# Antibody variants against human proteasome assembly chaperone 4

The antibody Fv covered a stretch of β-strand and an adjoining loop on human proteasome assembly chaperone 4, together with one face of a nearby helix. This surface mixed charged side chains, hydrophobic groups and accessible backbone.

Target sequence: MEGLVVAAGGDVSLHNFSARLWEQLVHFHVMRLTDSLFLWVGATPHLRNLAVAMCSRYDSIPVSTSLLGDTSDTTSTGLAQRLARKTNKQVFVSYNLQNTDSNFALLVENRIKEEMEAFPEKF

Starting Fv: VH: QVQLQESGAGLVKPSETLSLTCGVAGGSISSYYWSWIRQPPGKGLEWIGEISPRRKTNYNPSLKSRVTISVDTSKSQFSLKLSSVTAADTAVYYCARYSFSRSSGNAFDYWGQGTLVTVSS VL: DIQMTQSPSILSASVGDRVTITCRASQSISNILAWYQQKPGKAPTLVIYDASRLASGVPSRFSGTESGTEFTLTISSLQPDDFATYYCQQLYSTPYTFGQGTKLEIK

All structures and outcomes were computed rather than measured, with each mutation judged by comparing predicted interfaces. Binder residues carry H: or L: for the heavy or light chain, target residues have no prefix, and numbering is sequential along each chain. Each variant was built on, and compared with, the best design so far, termed the reference.

## 1. H:Y33S and L:I32L

Together, H:Y33S in CDR-H1 and L:I32L in CDR-L1 came out ahead of the starting design in the prediction, and this variant became the reference. The tyrosine had lain against R20 and W22 and hydrogen-bonded to the backbone of W22 and E23, whereas serine only grazed W22. L:L32 kept the isoleucine's contact with S18 but lost L25.

The pose shifted, bringing H:P53 onto W22 and H:F100 onto R20 and W22, while H:N106 lost its hydrogen bond to the S18 backbone. Removing the bulky ring may have allowed a better fit, but neither mutation was tested alone.

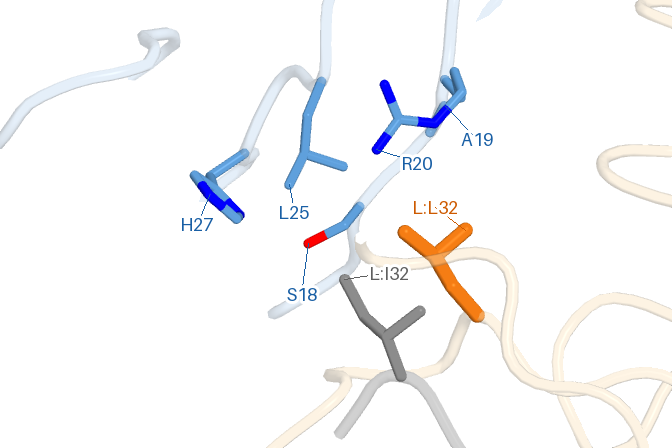
L:I32L beside S18, A19 and L25, with the old side chain gray, the new one orange and target residues blue. In every panel, a dashed line is a polar contact in that particular model; the discussion ignores those that don't recur across predictions.

## 2. L:S93E

The CDR-L3 mutation L:S93E left predicted affinity about the same and was not retained. Serine and glutamate both merely brushed R20, so the added negative charge gained no salt bridge with that arginine.

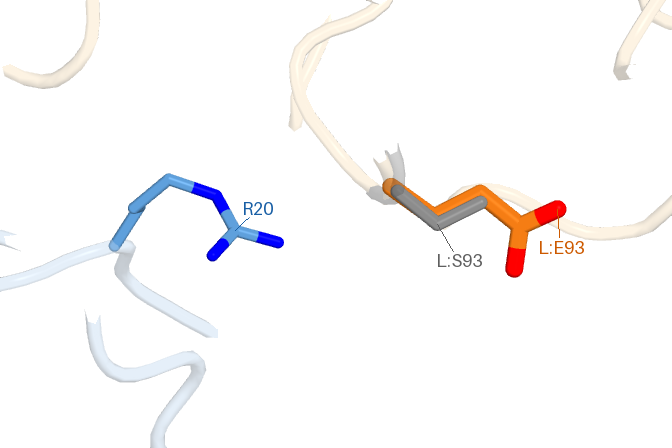
L:S93E near target R20.

## 3. L:Y92L

L:Y92L, also in CDR-L3, was expected neither to help nor to hurt, and the reference stood. Leucine preserved both the packing against L25 and the hydrogen bond from its own backbone to R20. In this background, an aliphatic side chain apparently served as well as the ring.

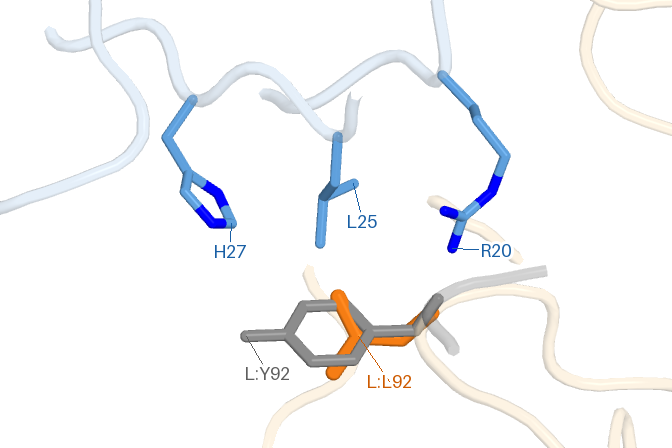
L:Y92L with target R20, L25 and H27.

## 4. H:F100P

With H:F100P in CDR-H3, the design came out level in the prediction and was set aside. Phenylalanine had spanned R20, L21 and W22, while proline rested against A19 and R20 and made a backbone hydrogen bond to R111. This bond and rearranged contacts elsewhere may have offset the lost aromatic surface.

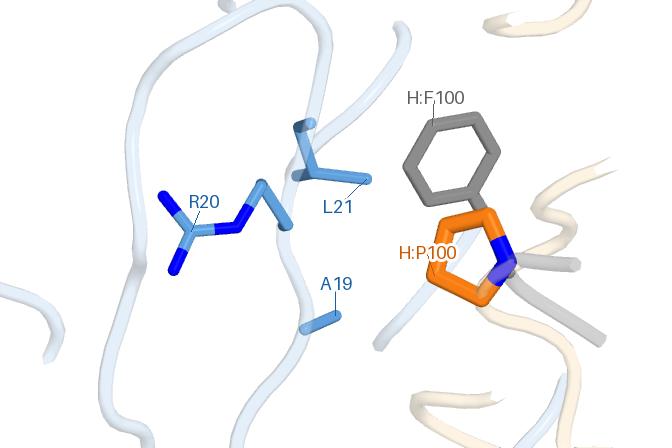
H:F100P near target A19, R20 and L21, with the old binder laid onto the new pose.

## 5. H:N106L

Predicted affinity hardly changed with H:N106L in CDR-H3, so asparagine stayed. It had touched A19 and hydrogen-bonded to the R20 backbone, whereas leucine found no stable partner. The pose moved, costing H:R54 its salt bridge with E23 but giving it a backbone hydrogen bond to that residue. The asparagine's contacts thus appeared replaceable.

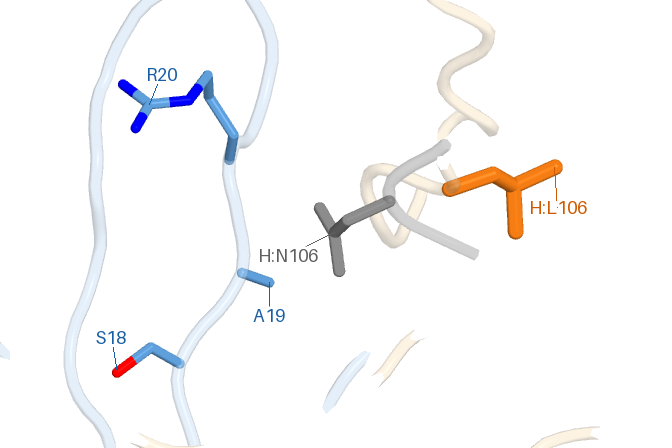
H:N106L alongside target S18, A19 and R20.

## 6. L:T94Y

L:T94Y in CDR-L3 gave higher predicted affinity and was carried into the reference. Threonine had made no lasting contact with the target, but tyrosine reached R20. An aromatic ring suits both the flat guanidinium group and the aliphatic stem of arginine, so this added packing probably accounted for the gain.

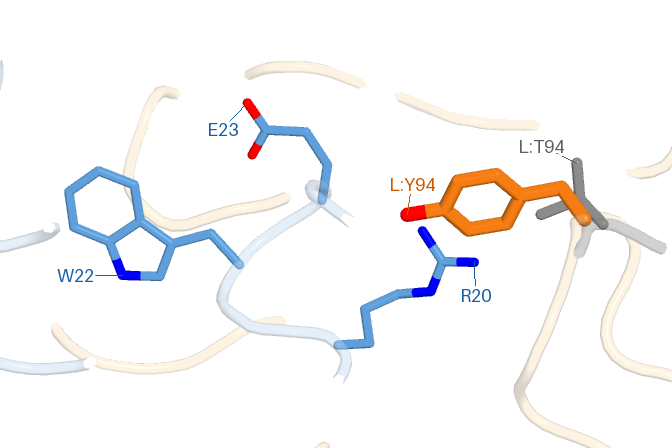
L:T94Y with target R20, W22 and E23.

## 7. H:E50K and L:Y92M

Combining H:E50K in CDR-H2 with L:Y92M in CDR-L3 put the design far behind in the prediction, and both were discarded. In the reference, H:E50 lay at the edge of E23, and L:Y92 covered L25 and H27. The variant could not be placed reliably, leaving its contacts unknown. H:E50 had formed a salt bridge with R20 in the starting design, so lysine may have brought positive charge too near that arginine, although this variant alone could not separate the mutations.

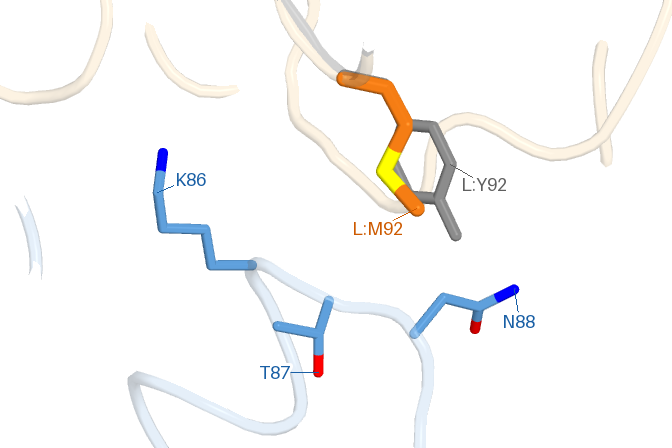
L:Y92M with target K86, T87 and N88, the old binder superimposed on the new pose.

## 8. H:R102Y

H:R102Y in CDR-H3 was expected to hurt slightly and was not adopted. Arginine had leaned on E114 and formed a salt bridge with E117 on the helix. Tyrosine still touched E114 and added a backbone hydrogen bond to it, which seemingly fell just short of replacing the charge pair.

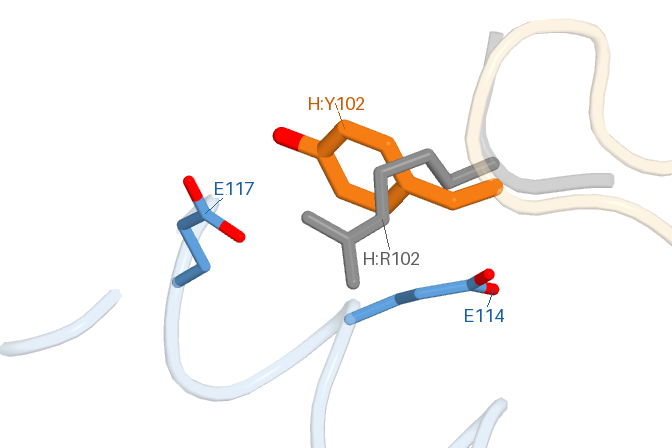
H:R102Y beside target E114 and E117.

## 9. H:N106K

Predicted affinity was far lower with H:N106K in CDR-H3, and the reference was unchanged. No trustworthy pose emerged to compare with the asparagine's contacts at A19 and the R20 backbone. Because leucine had given up those contacts without penalty, the likelier cause was lysine's positive charge or length close to R20.

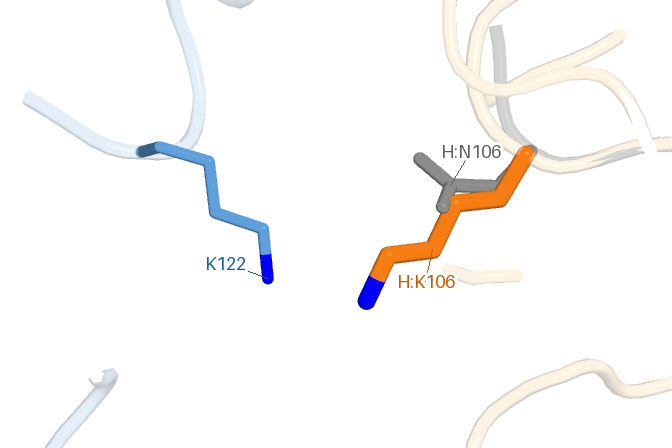
H:N106K with target K122, the old binder overlaid on the new pose.

## 10. L:S30Y

The CDR-L1 mutation L:S30Y roughly tied with the reference in the prediction and was not kept. Serine's hydrogen bond to S18 gave way to tyrosine packing against H27, and neighbouring L:N31 lost its bond to the S18 backbone. New packing and lost polar contacts appeared to balance.

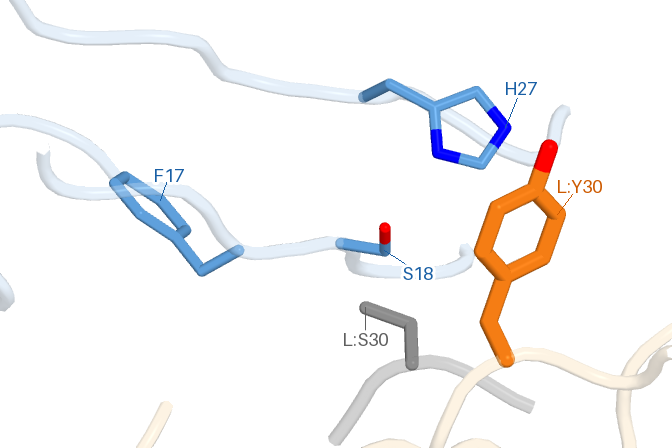
L:S30Y near target F17, S18 and H27.

## 11. L:Y92M

On its own, L:Y92M lowered predicted affinity, so tyrosine remained. Methionine kept the backbone hydrogen bond to R20 and the contact with L25, but no longer reached H27. Elsewhere, H:F100 left R20 and H:R102 lost its salt bridge with E117.

Losing H27 may have mattered, since leucine had been tolerated in an earlier reference where tyrosine did not pack there. The penalty was also smaller than in variant 7, suggesting that H:E50K had contributed to that larger drop.

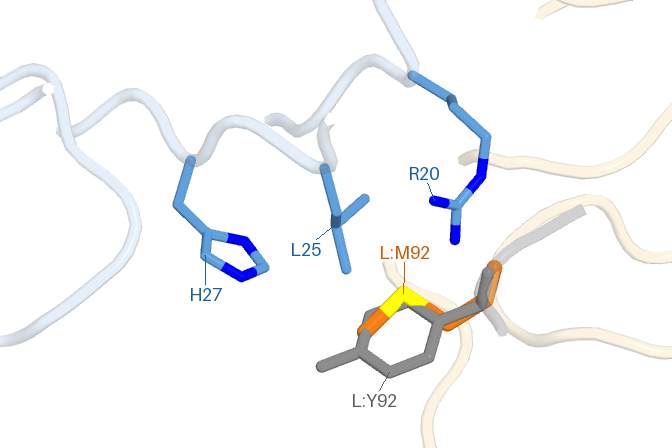
L:Y92M beside target R20, L25 and H27.

## 12. H:F100P

Repeated with L:Y94 present, H:F100P again made little difference to predicted affinity and was not carried forward. Proline held R20 and L21 but gave up W22, while H:R102 moved from E114 and E117 to R111, A118 and F119. The ring therefore seemed dispensable in both backgrounds.

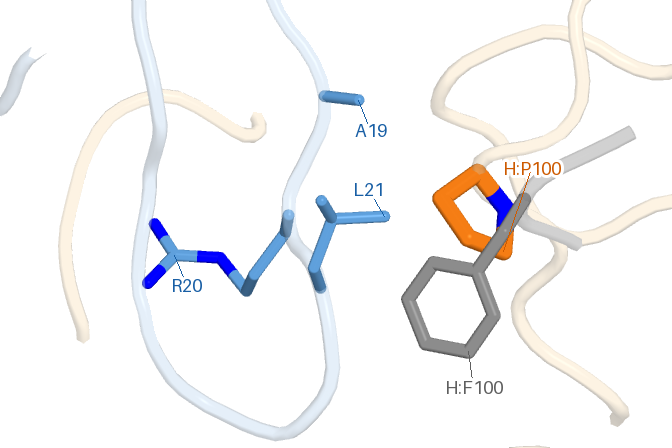
H:F100P with target A19, R20 and L21, the old binder fitted onto the new pose.

## 13. L:L91S

L:L91S in CDR-L3 came out ahead in the prediction and entered the reference. Leucine had only skimmed R20, whereas serine hydrogen-bonded to it through its own backbone. H:N106 gained packing against R20 as L:Y96 lost it, and H:R54 settled against E23. Since the new bond did not involve the hydroxyl, the benefit plausibly came from a smaller side chain letting the main chain approach R20.

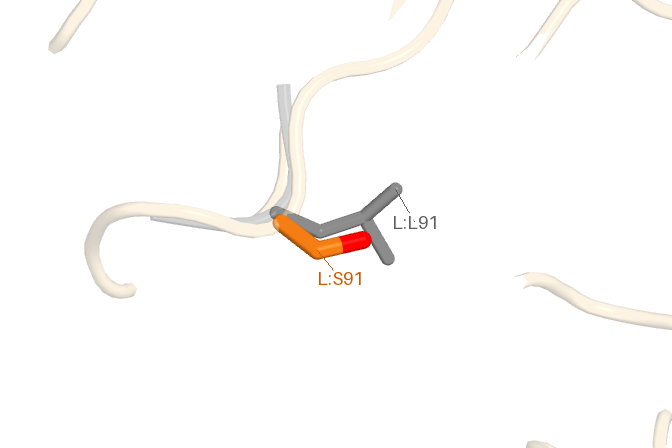
L:L91S, with no target residue close enough to be drawn.

## 14. H:Y32N and H:F100Y

The pairing of H:Y32N in CDR-H1 with H:F100Y in CDR-H3 was expected to hurt and was dropped. Neither residue at H:32 made steady contact with the target. H:Y100 retained packing on R20, L21 and W22 and even added a hydrogen bond to the W22 backbone. These local contacts did not explain the decline. Further away, L:R53 approached the like-charged R111 and L:N31 left F17, but neither mutation could be singled out.

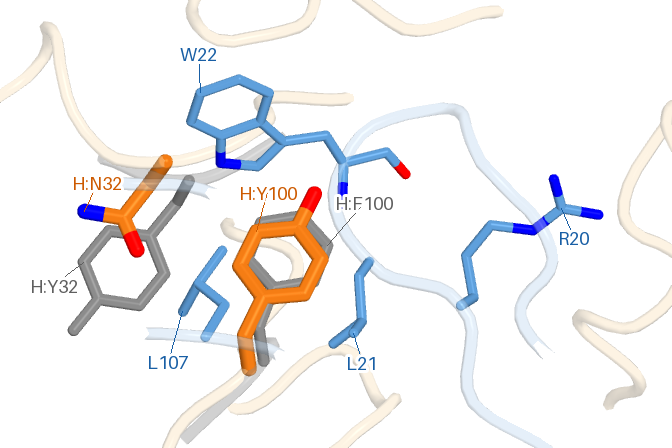
H:F100Y and H:Y32N with target R20, L21, W22 and L107.

## 15. H:P53F and L:D50Q

H:P53F in CDR-H2 and L:D50Q in CDR-L2 together gave lower predicted affinity, and neither was retained. Phenylalanine lay against W22 as proline had. Glutamine reduced the aspartate's salt bridge with R111 to a hydrogen bond, L:R53 came close to R111, and L:Y96 lost its hydrogen bond to R20. Poorer charge matching was a plausible cause, though the added bulk at H:53 could also have contributed.

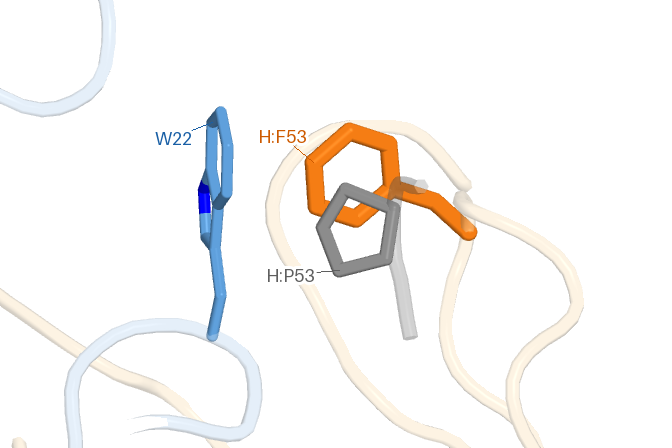
H:P53F beside target W22.

## The final design and the target's preferences

The best design was variant 13, which carried H:Y33S, L:I32L, L:T94Y and L:L91S and came out far ahead of the start in the prediction, with a confidently modelled interface.

Final Fv: VH: QVQLQESGAGLVKPSETLSLTCGVAGGSISSYSWSWIRQPPGKGLEWIGEISPRRKTNYNPSLKSRVTISVDTSKSQFSLKLSSVTAADTAVYYCARYSFSRSSGNAFDYWGQGTLVTVSS VL: DIQMTQSPSILSASVGDRVTITCRASQSISNLLAWYQQKPGKAPTLVIYDASRLASGVPSRFSGTESGTEFTLTISSLQPDDFATYYCQQSYSYPYTFGQGTKLEIK

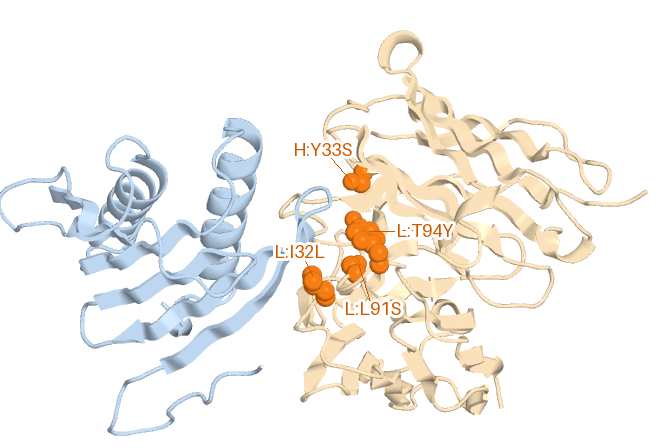
The whole final complex, with the target pale blue, the binder pale orange and side chains that differ from the start as orange spheres.

The predictions favored a binder that surrounded R20. This meant an aromatic ring at L:94, a small residue at L:91, hydrogen bonds from L:Y96 and the backbones of L:91 and L:92, and packing from H:Y98, H:F100 and H:N106. Tyrosine at L:92 extended the interface over L25 and H27, and serine at H:33 was favored jointly with leucine at L:32. Around this centre, CDR-L1 followed the strand from F17 to A19, H:P53 met W22, and opposite charges paired H:R54 with E23 and L:D50 with R111.

Proline at H:100, leucine at H:106, tyrosine at L:30 and glutamate at L:93 were tolerated without predicted gain, as was leucine at L:92 before L:Y94 was introduced. The predictions disfavored methionine at L:92, the pairs H:Y32N with H:F100Y and H:P53F with L:D50Q, and, slightly, tyrosine in place of H:R102. Above all, they argued against placing lysine near R20, directly at H:106 and by inference at H:50.